The binder covered a surface built from a strand, part of a helix and the neighbouring loops of its target, the DNA endonuclease I-HmuI-like NUMOD-like domain-containing protein from Lactococcus. The binder was a 113-residue nanobody, numbered here sequentially along the chain rather than by an antibody scheme. All structures and outcomes were computed predictions, untested by experiment.

Target sequence: MAWSKESREKQSNRFLNPFKVIDYRGEVIAVYKNSVQAEKDGFQSNAIRQVLNGRAKSHKGFTFERISVDEYLEYIGEE

Starting nanobody: EVQLVESGGGVVQPGGSLRLSCVASRISLDGTPIAWYRQTPGNQRDWLATIAASGSKIYADSVKGRFTVSRDNAKNTVYLQMNSLRPEDTALYYCRDIIYGYWGQGTLVTVSS

The two are predicted to dock like this:
């Protein structure tokens, strides 16, 4: 039995735990589908989690907020 | 020391197009998110677009559909393609390394007939 590319992509999307990155002015300047994606960009997942959980004020000068899957998909559409 | 250098600015008529470049020295842009900003006199820098290392992109509402951010890893360069330019797009344009907070010196874009 061979798995299709479409099936693997659907499974990858089922592990979304998205969040937005907010700068000092309150602008959303990036979104990530999960902390692994953000780590590839150079953020530290543990530090992000601490900000999301209220244990730290910021990480690298940014704040972070969880967003819904629908909200995430809206951000990454054609833009 | 790390440097980001913008280029490609100039004078262009309304409706015209420009492509800006952001080239880095001493760091690889292929693993870092880069954002574009612009600034007019007397105002704070306005965020325009971000490209993640993964290639994911988001845009400010004011530029959606007109500006496109892209990355060429072979040239260690991030681009901002600006189409359908308007006089209100006249500004100094900066790229920024979001992780380390470095800014370029800026490149001036003037949209005037």
């Amino acid at each position: 039995m061979a798995w299709s590319k479409e099936s693997r992509e659907k499974q990858s999307n089922r592990f979304l735990n998205p969040f937005k990155v907010i700068d000092y002015r309150g602008e959303v300047i990036a979104v990530y589908k999960n902390s692994v994606q953000a780590e590839k960009d150079g953020f530290q997942s543990n530090a992000i989690r601490q900000v999301l959980n209220g244990r730290a004020k910021s990480h690298k000068g940014f704040t972070f907020e969880r967003i819904s899957v629908d909200e995430y998909l809206e951000y990454i559409g054609e833009e | 020391e790390v440097q980001l250098v913008e280029s490609g600015g100039g004078v262009v008529q309304p409706g015209g197009s420009l492509r800006l470049s952001c080239v880095a020295s001493r760091i690889s842009l292929d693993g870092t998110p880069i954002a574009w900003y612009r600034q007019t006199p007397g105002n704070q820098r306005d965020w325009l677009a971000t490209i993640a290392a993964s290639g994911s992109k988001i845009y400010a509402d004011s530029v959606k559909g007109r500006f496109t951010v892209s990355r060429d890893n072979a040239k260690n360069t991030v681009y901002l393609q600006m189409n359908s330019l308007r006089p209100e797009d006249t500004a100094l344009y900066y790229c920024r390394d979001i992780i380390y907070g470095y800014w370029g010196q800026g490149t001036l874009v003037t949209v005037s007939s």

Each candidate carried mutations in the nanobody and was compared with the reference, the best design up to that point. The starting nanobody was the first reference.

## Candidate 1

A53D+I99R placed charges in CDR2 and CDR3. The backbone of Ala53 had hydrogen-bonded to the target's Asp41, while Ile99 lay against the target's Asp41, Gly42, Phe43 and Lys60. From what the model said, the pair likely diminished binding greatly. No reliable complex emerged. Each new side chain may have met a like charge on the target, Asp53 near Asp41 and Arg99 near Lys60.

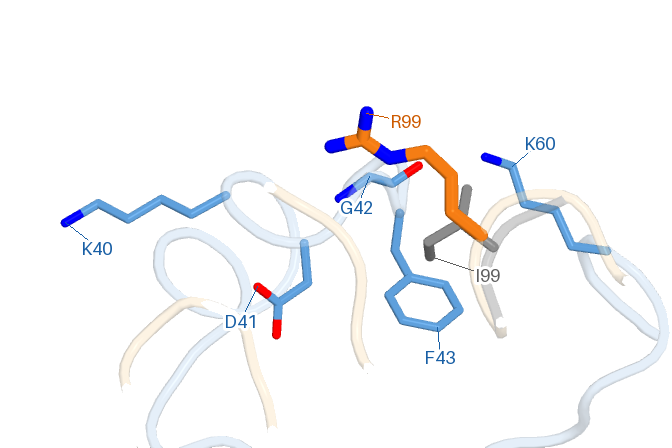
I99R beside the target's Asp41, Phe43 and Lys60, with the old side chain gray, the new one orange and target residues blue. In every panel, a dashed line is a polar contact in that particular model; the text counts only contacts that most of the models share.

## Candidate 2

T50N+A53L+S54Y altered three CDR2 residues, which had hydrogen-bonded respectively to the target's Ile29 backbone, Asp41 and Gln37. This sequence was predicted to bind more loosely. Asn50 and Leu53 kept their bonds, Tyr54 rested on the target's Gln37, Lys40 and Asp41, and new hydrogen bonds appeared elsewhere. These richer contacts did not explain the decline.

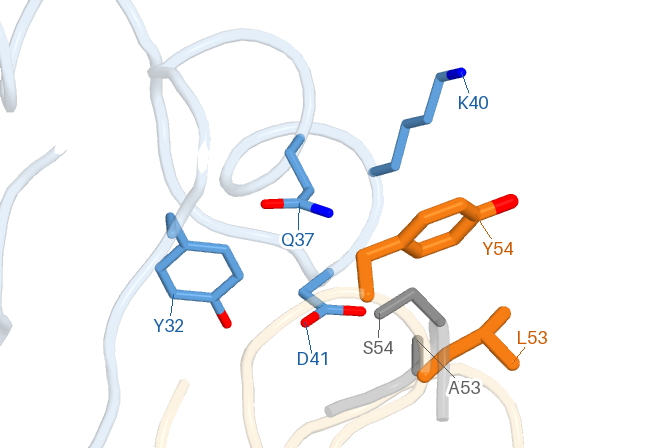
S54Y and A53L near the target's Gln37, Lys40 and Asp41.

## Candidate 3

P33L+S54N replaced a CDR1 proline resting on the target's Asp41 and the serine bonded to the target's Gln37. The predicted consequence was roughly preserved binding. Leu33 additionally reached the target's Phe43, but Asn54 lost the hydrogen bond, and binder Ile58 came away from the target's Ile29 and Ala30. Gains and losses may have cancelled.

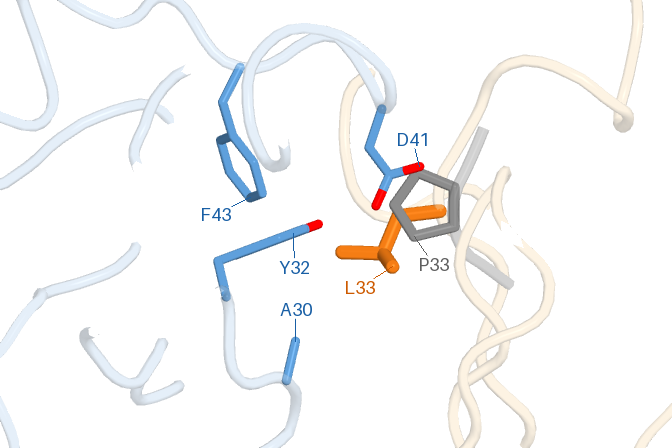
P33L among the target's Ala30, Asp41 and Phe43.

## Candidate 4

G31S+A52S+I58T introduced three hydroxyl groups. Gly31 and Ala52 had only grazed the target, whereas Ile58 covered the target's Val28, Ile29, Ala30 and Tyr75. With these mutations, the modelled association seemed to deteriorate. Both serines stayed marginal, and Thr58 lay on the target's Val31 and Tyr75. Reduced hydrophobic cover of the strand was a plausible cause.

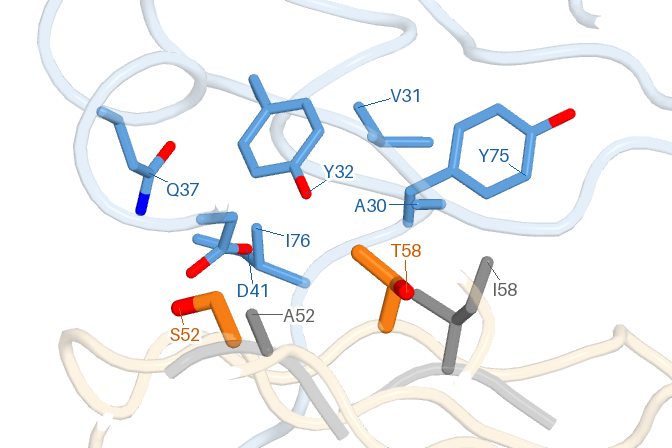
I58T and A52S near the target's Val31, Tyr32, Gln37 and Tyr75.

## Candidate 5

P33R+I58T changed the proline against the target's Asp41 and the isoleucine over the target's strand. According to the model, the pair likely diminished binding severely. The nanobody found no dependable placement. Although arginine can pair with aspartate, it may have been too long and polar here, and Thr58 could also have contributed.

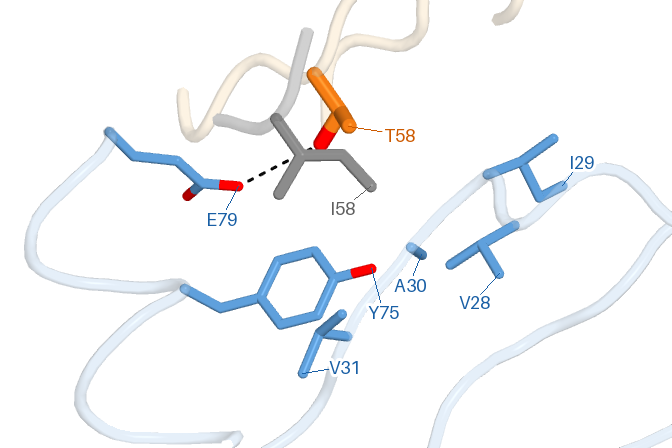
I58T beside the target's Val28, Ile29, Ala30 and Tyr75.

## Candidate 6

S28I+S54G+I99A changed Ser28, which had no stable contact, Ser54, bonded to the target's Gln37, and Ile99, set against the target's Phe43 and its neighbours. This sequence was expected to bind more loosely. Ile28 also lacked stable contact, and Gly54 lost the bond. Ala99 touched the target's Gly42 and made a backbone hydrogen bond to its Lys60, but left Phe43, while binder Ile98 left the target's Phe62. Uncovering both rings probably mattered.

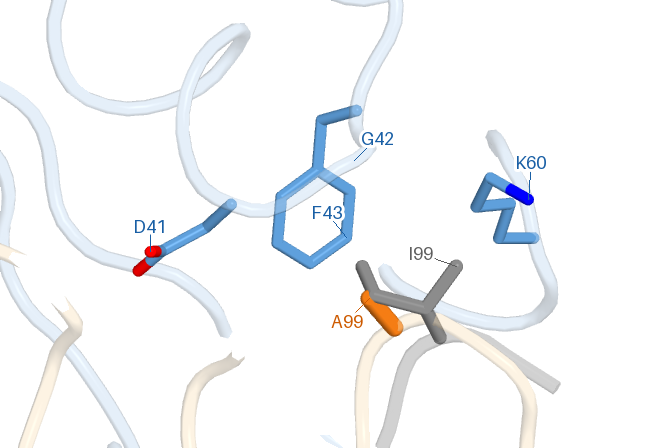
I99A near the target's Gly42, Phe43 and Lys60.

## Candidate 7

S54Y+I99Y put aromatic rings in place of the serine at the target's Gln37 and the isoleucine at the target's Gly42 and Phe43. The computed consequence was greatly weakened binding. No credible arrangement was found. Since Tyr54 had been accommodated in candidate 2, crowding by Tyr99 seemed the likelier cause.

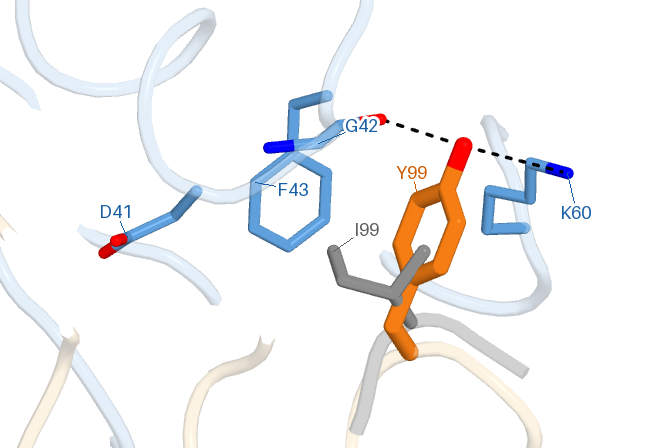
I99Y beside the target's Asp41, Gly42, Phe43 and Lys60.

## Candidate 8

Y59S+I99P changed Tyr59, which had no lasting target contact, and Ile99, which lay between the target's Asp41 and Lys60. With this pair, the predicted association seemed to deteriorate sharply. The complex could not be modelled with confidence. Proline restricts the backbone and may have distorted CDR3, though losing Tyr59 could also have unsettled the nanobody.

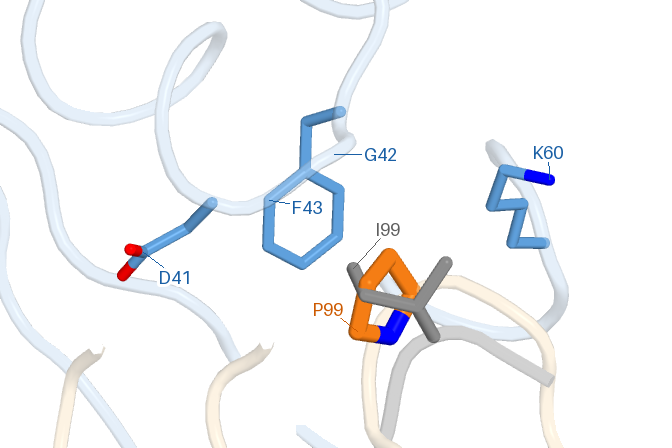
I99P beside the target's Asp41, Gly42, Phe43 and Lys60.

## Candidate 9

P33L+I99V changed two residues that both touched the target's Asp41, with Ile99 also covering the target's Gly42, Phe43 and Lys60. From what the model said, the pair likely enhanced binding, and it became the reference. Leu33 spanned the target's Ala30, Asp41 and Phe43, while Val99 kept the isoleucine's partners except Asp41. Two aliphatic side chains now shared the Phe43 ring, probably giving a better hydrophobic fit.

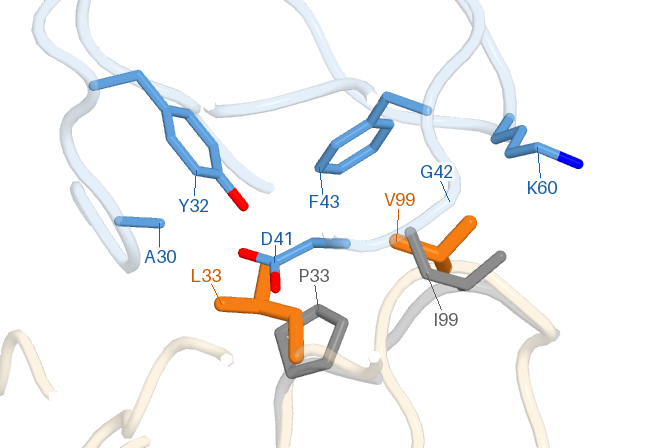
I99V and P33L around the target's Ala30, Asp41, Phe43 and Lys60.

## Candidate 10

L33I+T50K changed the leucine on the target's Ala30, Asp41 and Phe43, and the threonine that lay on the target's Ile29 and bonded to its backbone. This sequence was predicted to bind far more loosely. It yielded no trustworthy complex. Lysine may have been too long for threonine's site, or isoleucine, which branches nearer the backbone, may have fitted less well than leucine.

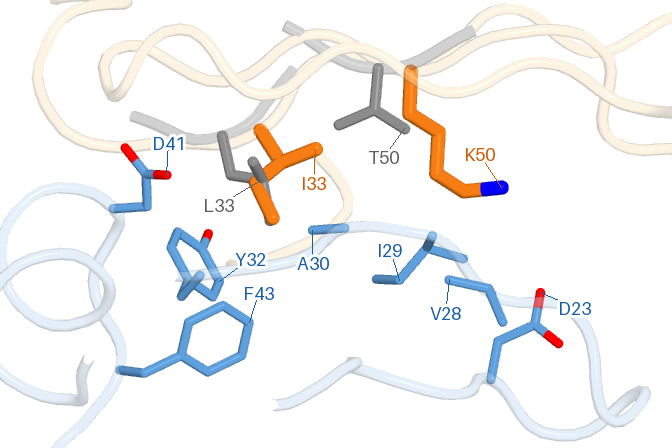
L33I and T50K near the target's Ile29, Ala30 and Phe43.

## Candidate 11

T32K+L33E put opposite charges into CDR1, where Thr32 had brushed the target's Asp41 and Leu33 had covered the target's Ala30, Asp41 and Phe43. The expected consequence was much weaker binding. No binding geometry was convincing. Glu33 probably brought a carboxylate into a partly hydrophobic site already bordered by an acid.

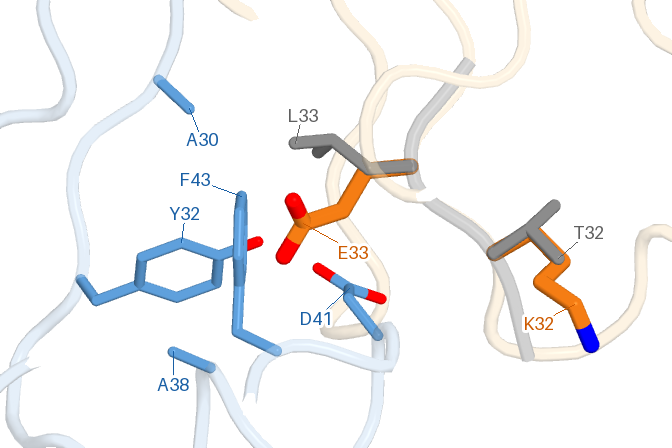
L33E and T32K, laid onto the reference's pose, near the target's Ala30, Asp41 and Phe43.

## Candidate 12

G31T+T32R+A52Q enlarged three residues that had each only skimmed the target around Asp41. With these mutations, the modelled association seemed to improve, and the candidate became the reference. Thr31 and Arg32 remained peripheral, but Gln52 hydrogen-bonded to the backbone of the target's Val31 and lay against its Tyr32. Binder Tyr100 also settled on the target's Gly42. Glutamine's reach to the strand offered the likeliest explanation, although it was not tested alone.

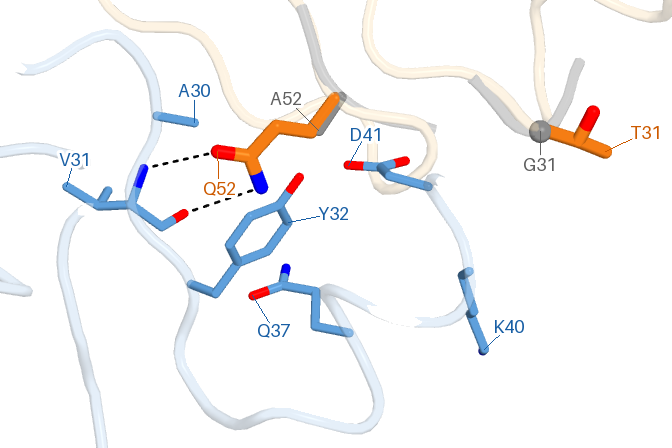
A52Q and G31T near the target's Val31, Tyr32, Lys40 and Asp41.

## Candidate 13

D30S+L33P+I98V changed Asp30, which had no stable contact, Leu33, on the target's Ala30, Asp41 and Phe43, and Ile98, on the target's Ile29 and Phe62. By the model's account, the set likely diminished binding greatly. Val98 kept both partners and binder Gln52 gained the target's Ala30, but Pro33 touched only Asp41, and binder Tyr100 left the target's Gly42. Losing leucine's hydrophobic contacts was the most plausible cause.

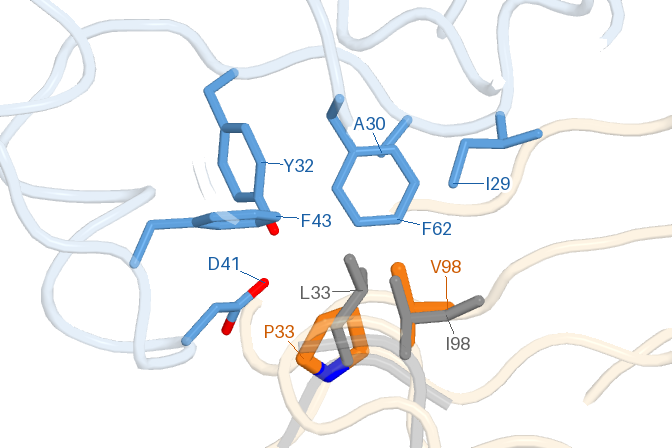
L33P and I98V near the target's Ile29, Ala30, Phe43 and Phe62.

## Candidate 14

I98V+V99I exchanged neighbouring CDR3 side chains. Ile98 had touched the target's Ile29 and Phe62, and Val99 the target's Gly42, Phe43 and Lys60. This sequence was predicted to bind about as tightly as the reference. Val98 retained only Phe62, while Ile99 added the target's Asp41. Both rings stayed covered, suggesting that either branched residue could serve.

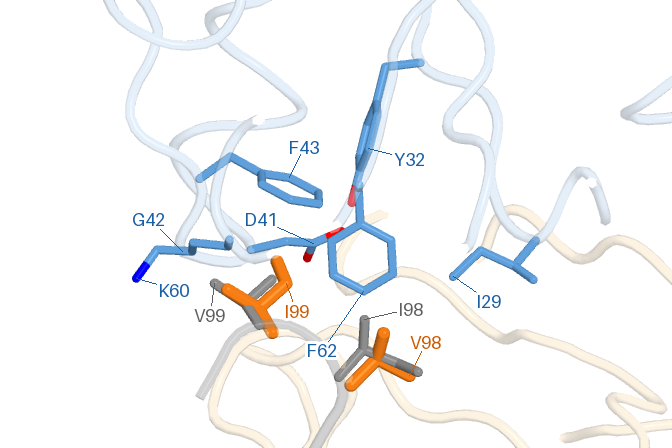
V99I and I98V near the target's Ile29, Phe43, Lys60 and Phe62.

## Candidate 15

V99Q+Y100Q replaced the valine on the target's Gly42, Phe43 and Lys60 and the tyrosine on the same Gly42. The computed consequence was weakened binding. Gln99 kept Gly42 and Phe43 but lost Lys60, which Gln100 only grazed. Flexible amides probably covered this patch less well than a branched chain and a ring.

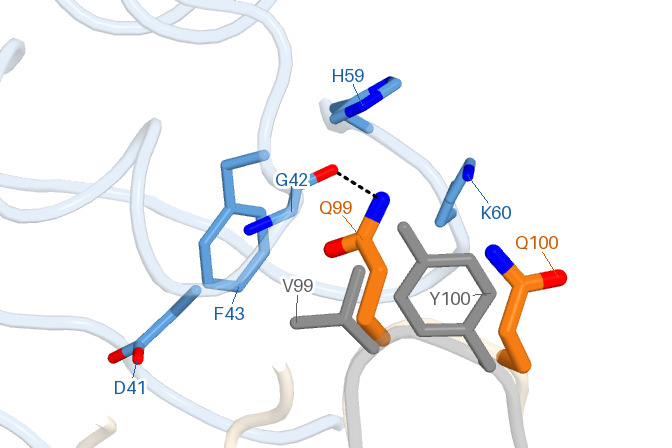
V99Q and Y100Q near the target's Gly42, Phe43 and Lys60.

## Candidate 16

T50I+A53N+I98A changed Thr50, bonded to the target's Ile29 backbone, Ala53, whose backbone bonded to the target's Asp41, and Ile98, on the target's Ile29 and Phe62. With this set, the predicted association seemed to deteriorate sharply. Ile50 still touched Ile29 but had no hydroxyl for the bond, and Ala98 scarcely reached Phe62. These losses apparently outweighed any benefit from Asn53, which added a bond to Asp41 and contact with the target's Lys40.

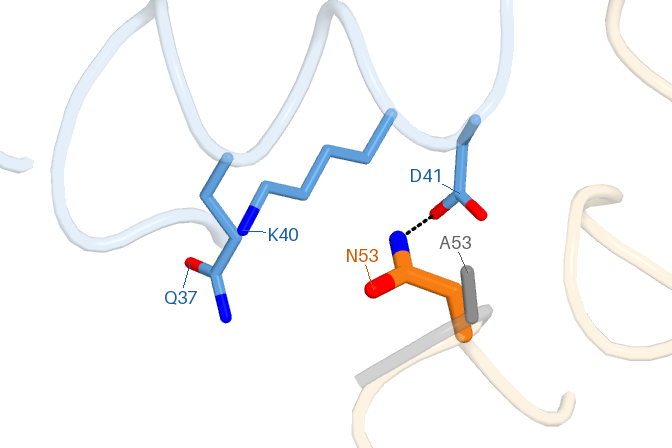
A53N beside the target's Gln37, Lys40 and Asp41.

## Candidate 17

T31S+L33T+Q52R changed the peripheral Thr31, the leucine on the target's Ala30, Asp41 and Phe43, and the glutamine on the target's Val31 backbone and Tyr32. From what the model said, the set likely diminished binding severely. Ser31 had no lasting contact, and Thr33 traded its packing for a hydrogen bond to Asp41, while binder Ala53 lost its own. Arg52 lay on the target's Tyr32 and Gln37 without bonding to Val31. The new contacts probably could not replace the old.

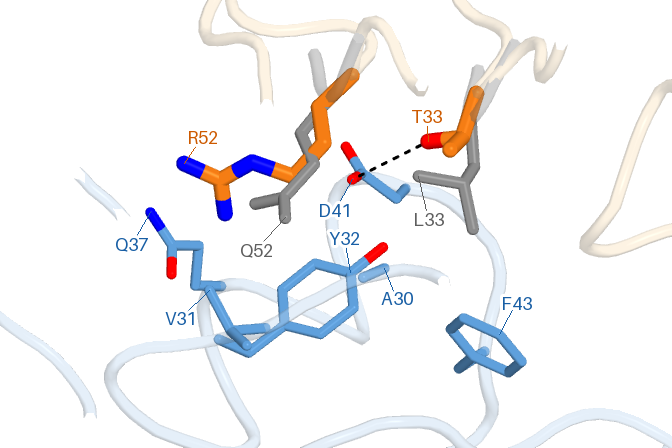
Q52R and L33T near the target's Val31, Tyr32, Asp41 and Phe43.

## Candidate 18

A53G+I98V shortened Ala53, whose backbone bonded to the target's Asp41, and Ile98, on the target's Ile29 and Phe62. This sequence was predicted to bind more tightly, and it became the reference. Gly53 kept the bond, Val98 retained Phe62 but not Ile29, and binder Gln52 gained the target's Ala30. Glycine's flexibility may have let CDR2 settle against the strand, but neither mutation was tested alone.

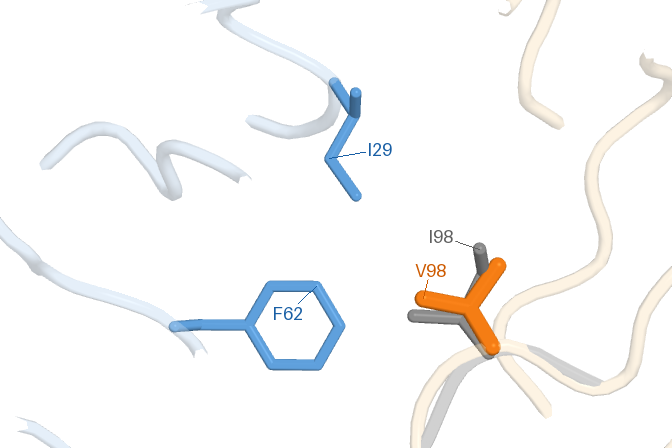
I98V beside the target's Ile29 and Phe62.

## What the target favored

The best design overall was candidate 18, carrying G31T+T32R+P33L+A52Q+A53G+I98V+I99V. It was predicted to bind far better than the starting nanobody, with a confidently modelled interface.

Its sequence: EVQLVESGGGVVQPGGSLRLSCVASRISLDTRLIAWYRQTPGNQRDWLATIQGSGSKIYADSVKGRFTVSRDNAKNTVYLQMNSLRPEDTALYYCRDVVYGYWGQGTLVTVSS

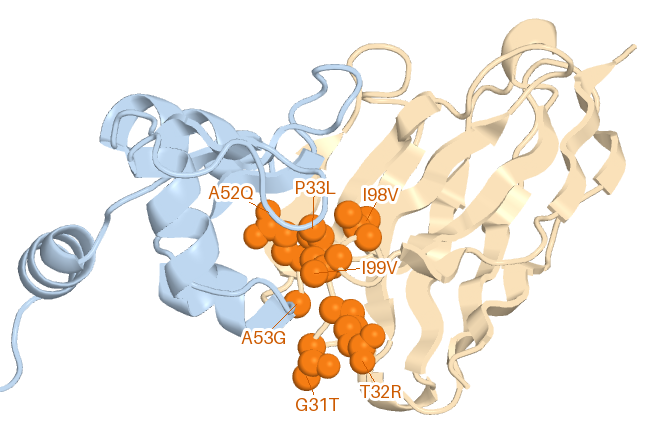
The whole final complex, with the target pale blue, the binder pale orange and side chains that differ from the start as orange spheres.

The predictions favored aliphatic cover for the target's two phenylalanines. Binder position 33 did best with leucine, reaching the target's Ala30 and Phe43. Positions 98 and 99 accepted valine or isoleucine, over the target's Phe62 and Phe43 respectively, with Tyr100 alongside on the target's Gly42.

In CDR2, they favored well-placed hydrogen bonds: Thr50 to the target's Ile29 backbone, Gln52 to its Val31 backbone, the Gly53 backbone to its Asp41, and Ser54 to its Gln37. The framework, never mutated, also contributed. Binder Gln44, Arg45 and Asp46 engaged the target's Arg25, the last through a salt bridge, and Trp47 lay on the target's Glu27 and Ile29.

Since mutations always came in groups, the warnings were inferences. The predictions disfavored charged or polar residues at binder position 33, alanine at 98, and tiny, bulky, polar or proline residues at 99. Candidates that removed the hydroxyl at 50, put threonine at 58 or placed an acid near the target's Asp41 also fared worse. Extra hydrogen bonds did not rescue designs that gave up the hydrophobic contacts.